# Side-chain replacements in a minibinder for a GIY-YIG domain-containing protein

The target is a GIY-YIG domain-containing protein from Eubacteriales.

Target sequence: MGYWVYLARCGNNTIYTGATTDLLRRVKEHNSGTSRGKGAKYTASHLPVTLAQAWKVGSWSEALRLEHAIKRCLRMEKDQLIMQPERIYKLAERRNLSFSVLEVSQDLINLTD

Starting binder sequence: SLLAILEYLASSEISEEDMARIMAFFQRLLEDAARATEDEDLKARAEELLTVIRAYKESKNPANKRILAEILASKMEDDPEFFRFLEDFYRRSQ

Folding the sequences together gives this model.
């Protein structure tokens, strides 16, 4: 329950960027092969999809804007965000994005295990 | 043409007034197209775009509104199959 922006690893070792109101449901949808929307065709072709990192934000507008900013990052920058998720604060500052909530998810390991 | 409208929405020269008109236009078009189709995938793709438009309308910050309009245009450009569906629907409704 919230607004999430996430990075997921796909089966071909690419990184998918998305936004959702339910991380677990969305990852299950990707892996089911019946997920809908533009991104679902890509992930359905490159299973399995594993959650790699996530950030919680305070609104759908904030989620969309953060998702858009992350999608424009180079692969190396996405890898850095996965390994050091607090780097999201520097990205937000660089892109002049304001957030009411911006949190690194502490639950990621529990959801992917 | 629908493509010309989308290109103007994405342009740096669009006024706030025209941006609002185009966002309202796409909202109506997407709502009508989603209601008309029985394809659940197309409904979901329309709804995804509608959530961007709702965020645009709810935003009070003009800079954020401009980013959200850019996001709508980018999402349509990244989904040419859906855009073609929307073009076909629009043409038939003229």
């Amino acid at each position: 329950m919230g607004y999430w922006v996430y990075l997921a690893r796909c089966g071909n070792n690419t990184i998918y960027t998305g936004a959702t109101t339910d991380l677990l449901r969305r990852v299950k949808e990707h892996n089911s092969g019946t997920s809908r929307g533009k991104g679902a065709k890509y992930t359905a072709s490159h299973l399995p999809v594993t959650l790699a990192q996530a950030w919680k934000v305070g609104s759908w507008s904030e989620a969309l804007r953060l998702e858009h900013a992350i999608k424009r990052c180079l692969r190396m920058e996405k890898d850095q965000l996965i390994m050091q998720p607090e780097r999201i604060y520097k990205l937000a500052e660089r892109r002049n994005l304001s957030f009411s909530v911006l949190e690194v998810s502490q639950d990621l390991i529990n959801l992917t295990d | 043409s629908l493509l010309a409208i989308l290109e103007y929405l994405a342009s740096s020269e669009i006024s706030e007034e025209d941006m609002a008109r185009i966002m309202a236009f796409f909202q109506r078009l997407l709502e009508d197209a989603a209601r008309a189709t029985e394809d659940e995938d197309l409904k979901a793709r329309a709804e995804e775009l509608l959530t961007v438009i709702r965020a645009y309308k709810e935003s009070k910050n003009p800079a954020n509104k401009r980013i959200l309009a850019e996001i709508l245009a980018s999402k349509m450009e990244d989904d040419p199959e859906f855009f073609r569906f929307l073009e076909d629907f629009y043409r038939r409704s003229q």

All structures and binding effects described here are computed predictions, with nothing measured in the laboratory.

## S74L

S74L, in binder helix 4, ranks far worse than the starting design, which serves as the baseline until a variant outranks it. The serine only grazes target H68, and with leucine the binder cannot be placed reliably on the target. There may be too little room here for a larger side chain.

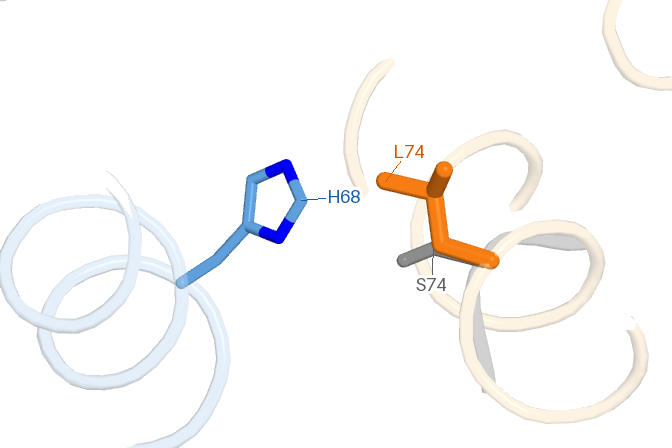
S74L near target H68, overlaid on the baseline pose, with the old side chain gray, the new one orange and the target blue. Here and below, any dashes link polar atoms that lie close in one sampled model; the text counts only contacts that most of the models share.

## D79H

The replacement D79H is predicted to impair binding severely. In the loop after binder helix 4, D79 rests against target K38, whose positive charge suits an acidic neighbor. Histidine gives up that pairing, which may be why the variant has no dependable binding pose.

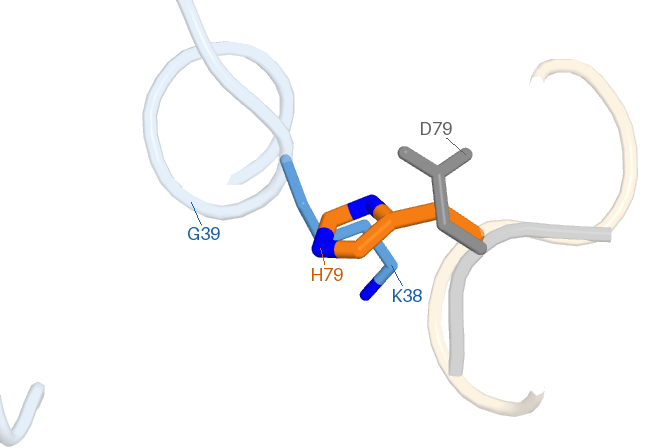
D79H beside target K38 and G39, superimposed on the baseline pose.

## K75E

Reversing a charge in binder helix 4 with K75E is predicted to destabilize the complex greatly. K75 forms a salt bridge with target E67, although it also lies near the positive target K71. The variant's placement is uncertain, but repulsion from target E67 plausibly outweighs any attraction to that lysine.

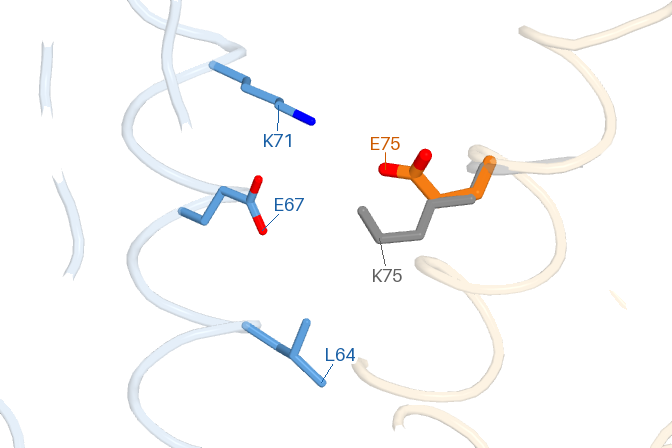
K75E on the baseline pose, with target L64, E67 and K71.

## T51W

With T51W, the binder ranks worse than the baseline. The threonine, in helix 3, both lies against target W60 and hydrogen-bonds to it. Tryptophan could in principle stack with that ring, yet no reliable arrangement emerges, suggesting that the small polar residue fits more readily.

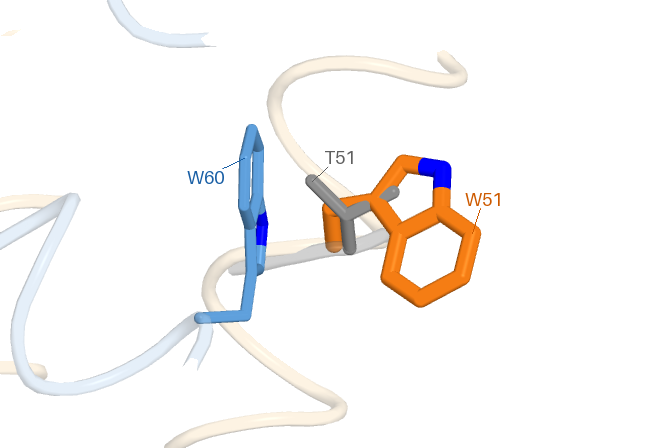
T51W next to target W60.

## I71E

I71E is predicted to diminish binding sharply. From binder helix 4, isoleucine nestles among target L64, R65 and H68, whereas glutamate leaves the pose unresolved. Even with an arginine nearby, putting a charge in place of this nonpolar packing is probably costly, because a carboxylate must shed water to enter.

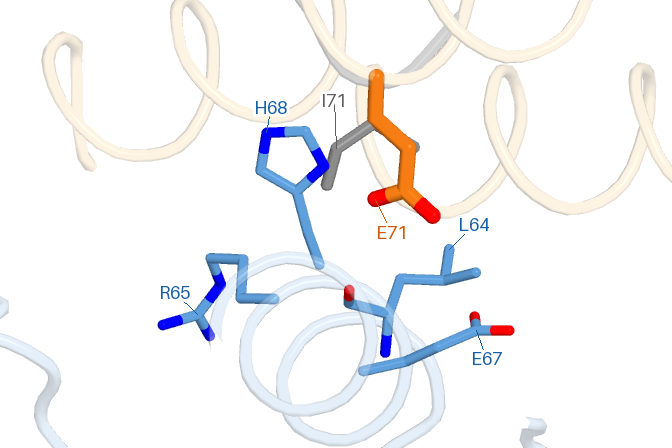
I71E among target L64, R65, E67 and H68, laid over the baseline pose.

## D78R

The D78R variant ranks far below the baseline. D78, at the end of binder helix 4, makes a backbone hydrogen bond with target K38. Arginine could offer the same backbone atoms, so the lack of a convincing pose more likely reflects its long, positive side chain arriving beside a lysine.

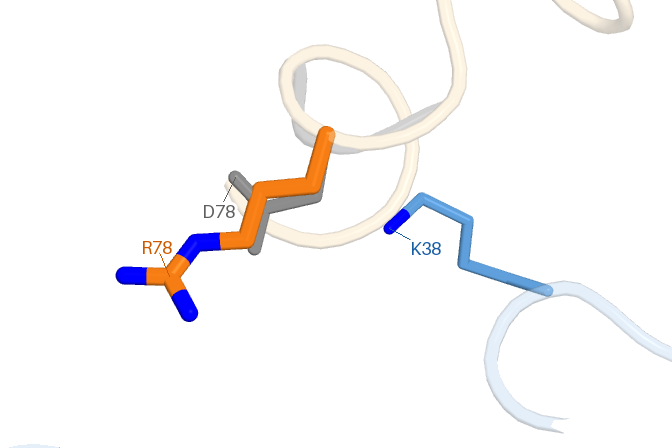
D78R and target K38, shown in the baseline pose.

## T51R

Arginine in binder helix 3, T51R, is predicted to impair binding, so the starting design remains the baseline. Threonine's hydrogen bond and close fit with target W60 give way to an ill-defined complex. Arginine can form hydrogen bonds too, but its polar end probably reaches too far to substitute.

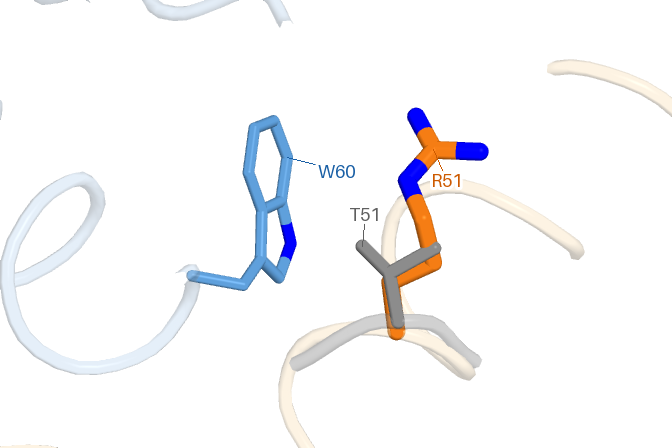
T51R alongside target W60.

## E40L

E40L, in binder helix 3, is predicted to improve binding and becomes the new baseline. Glutamate has no consistent partner on the target, while leucine leans against target R36, perhaps using the nonpolar stretch of that side chain. Binder E48 also gains contact with target G37 and a hydrogen bond to the backbone of target K38, so part of the benefit may be indirect.

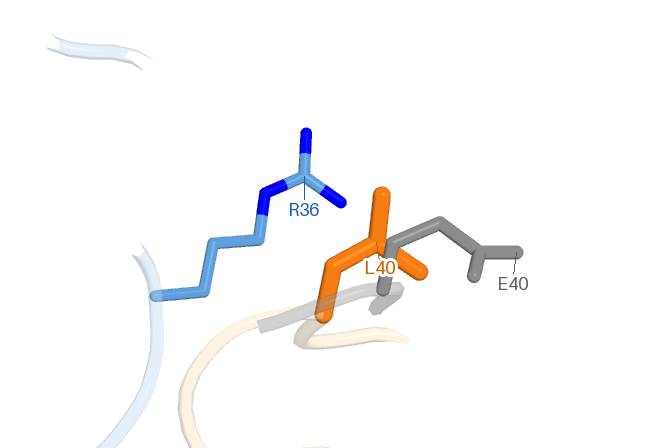
E40L with target R36.

## L30I

Added to the E40L baseline, L30I ranks far worse. L30 sits in binder helix 2 with no lasting target contact, yet its isomer leaves the binding pose in doubt. The contacts do not explain this, although isoleucine's branching near the backbone might disturb the binder's own fold.

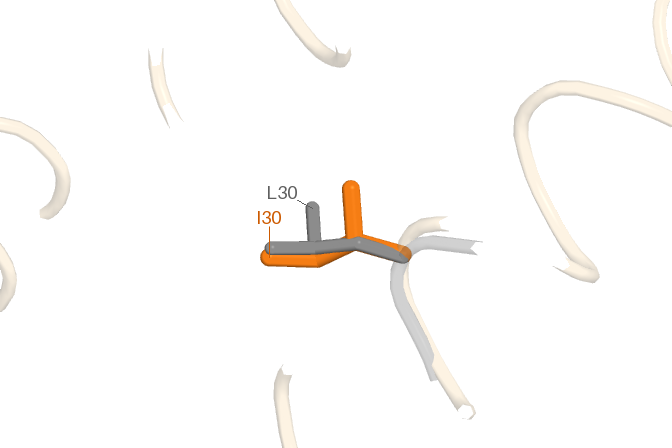
L30I, with no target residue close enough to draw.

## S74V

The S74V replacement is predicted to diminish binding and is set aside. Valine makes fuller contact with target H68 than serine does, but binder E48 loses its hold on target G37 and K38, and binder T51 loses its hydrogen bond to target W60. Extra bulk on helix 4 may shift the binder, trading a local gain for losses along helix 3.

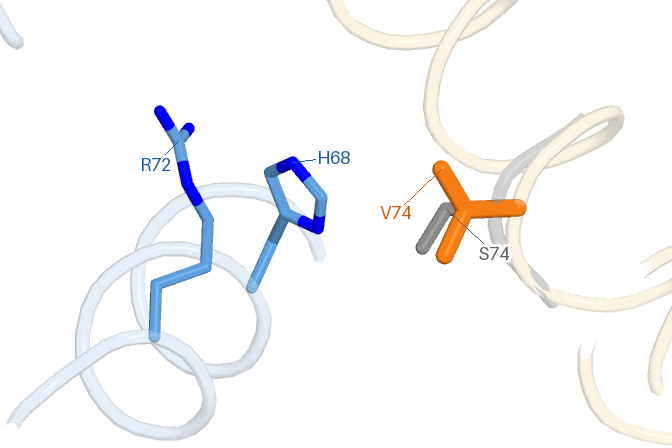
S74V near target H68 and R72.

## D79Y

D79Y is predicted to destabilize the complex severely. The binder's loop aspartate touches target K38, and with tyrosine there is no trustworthy pose to inspect. As with histidine, a ring replaces a small acid, so either lost charge or added bulk could be responsible.

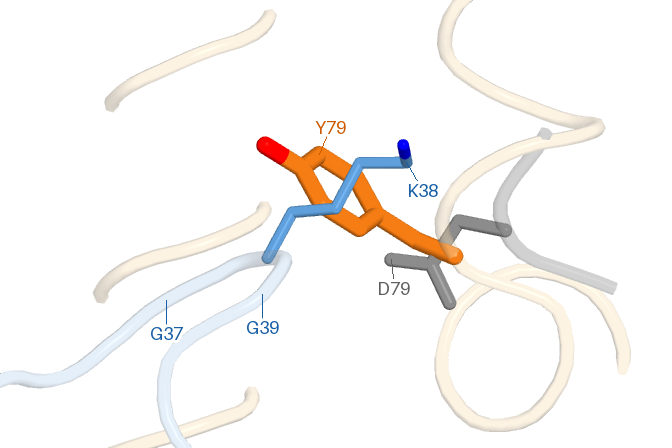
D79Y overlaid on the baseline pose, beside target G37, K38 and G39.

## L68P

Placing proline in binder helix 4, L68P, ranks far worse than the baseline. Leucine makes a hydrophobic contact with target L64, while the variant finds no well-defined position. Proline lacks both leucine's reach and the backbone NH that a helix uses, so it probably harms packing and structure together.

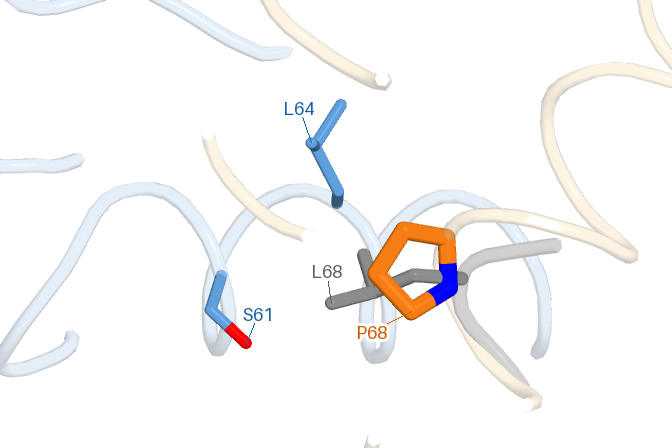
L68P with target S61 and L64, superimposed on the baseline pose.

## I71V

I71V is predicted to boost binding and joins E40L in the baseline. Isoleucine contacts target L64, R65 and H68, of which the shorter valine keeps H68 in this comparison, while binder L68 now reaches target R65. Removing a carbon may let helix 4 settle more comfortably, and unlike glutamate, valine keeps the position nonpolar.

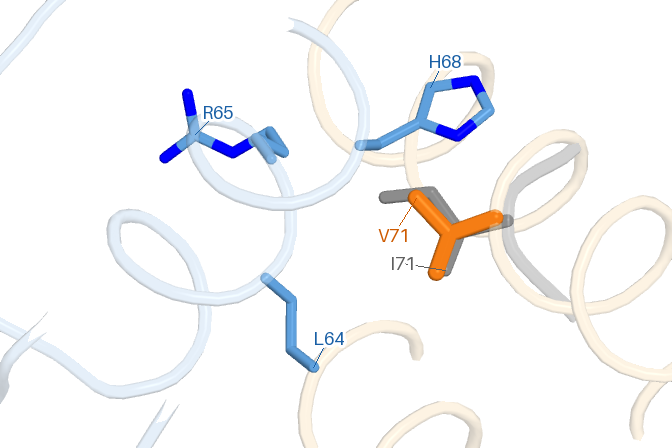
I71V facing target L64, R65 and H68.

## T51F

The T51F variant ranks far worse than the updated baseline. Phenylalanine cannot make threonine's hydrogen bond to target W60 and only brushes the ring. A new salt bridge between binder E70 and target R72 does not compensate. Together with tryptophan and arginine, this suggests that large side chains fit poorly at binder position 51.

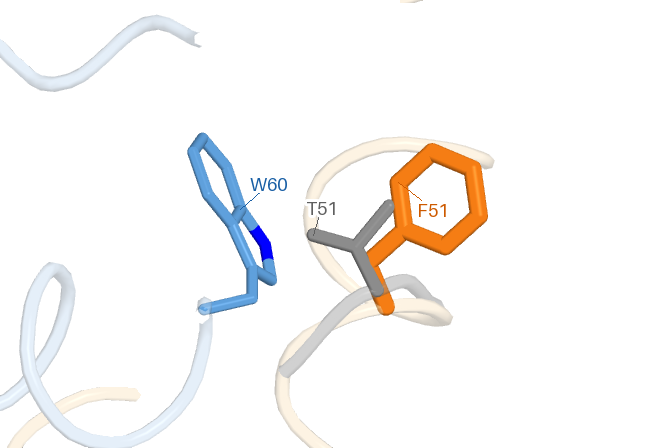
T51F beside target W60.

## S59D

S59D, in the loop between binder helices 3 and 4, is predicted to stabilize the complex and is carried forward. Serine has no regular target contact, whereas aspartate touches and hydrogen-bonds to target S61 and forms a salt bridge with target R65. These gains appear to outweigh the loss of contact between binder D79 and target K38.

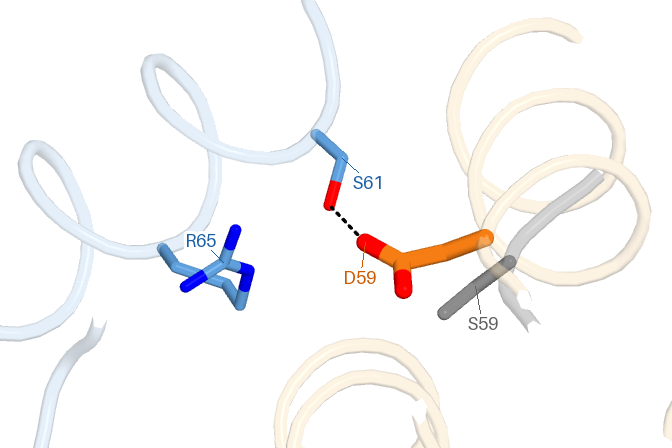
S59D with target S61 and R65.

## L68D

On the baseline carrying E40L, I71V and S59D, L68D is predicted to impair binding greatly. Leucine's packing against target S61, L64 and R65 is exchanged for a salt bridge to R65. Binder D59 loses its contact and hydrogen bond with target S61, and binder N64 its hydrogen bond to target R65. Binder D41, D78 and D79 gain contacts around target G37 and K38, but these apparently cannot replace a hydrophobic anchor.

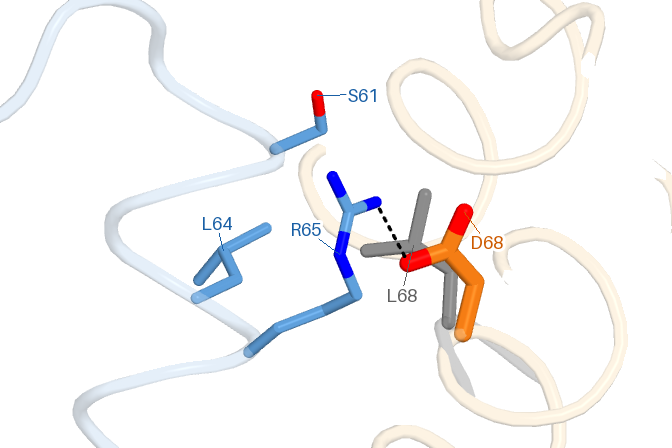
L68D among target S61, L64 and R65.

## D59Q

D59Q ranks worse, so the baseline keeps its aspartate. Glutamine preserves the hydrogen bond to target S61 but loses the close packing there and the salt bridge to target R65. Binder D41 gains a hydrogen bond to the backbone of target G37, and binder D79 touches target K38 again, without making up the difference. Since neutral serine also trails aspartate, the negative charge probably matters.

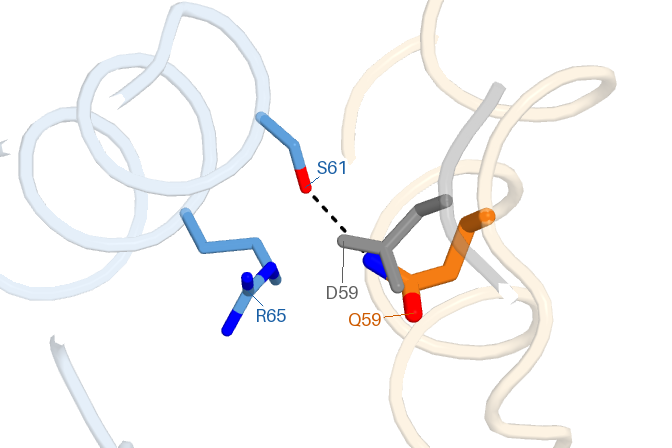
D59Q next to target S61 and R65.

## The resulting design and what the target favors

The best design combines E40L, I71V and S59D. It ranks far better than the start, and its interface is predicted with confidence.

Final binder sequence: SLLAILEYLASSEISEEDMARIMAFFQRLLEDAARATEDLDLKARAEELLTVIRAYKEDKNPANKRILAEVLASKMEDDPEFFRFLEDFYRRSQ

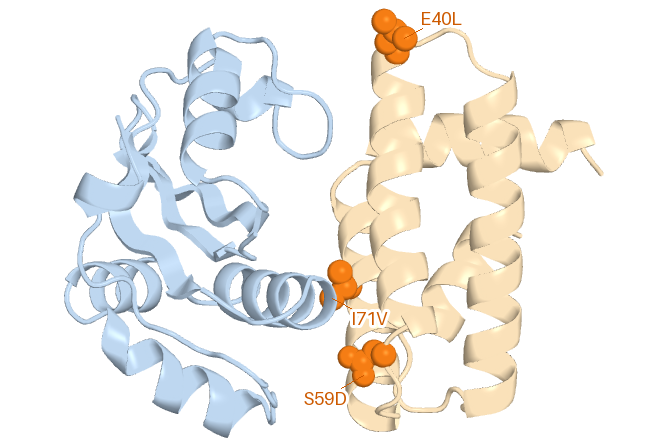
The whole final complex, with the target pale blue, the binder pale orange and the side chains that differ from the start as orange spheres.

The predictions favor a nonpolar center on binder helix 4, with leucine at 68 against target S61, L64 and R65, and valine at 71, which touches both target L64 and H68 in the final model. Binder V52, A55 and I67 extend this packing, though none was varied.

Around that center, they favor well-matched polar residues on the binder: threonine at 51 for target W60, aspartate at 59 for target S61 and R65, and lysine at 75 for target E67. Binder N64 adds a hydrogen bond to target R65. At the target loop from R36 to K38, binder D41 supplies a salt bridge and binder E48 a hydrogen bond to the backbone. Leucine is preferred to glutamate at binder position 40, although its direct contact does not persist in the final model.

The predictions argue against enlarging binder positions 51 and 74, putting acids at 68, 71 or 75, and placing proline at 68. They also favor keeping binder L30, D78 and D79, even though none is a steady contact in the final complex. A new contact, even a salt bridge, is expected to help only when it is worth more than the packing and hydrogen bonds it displaces.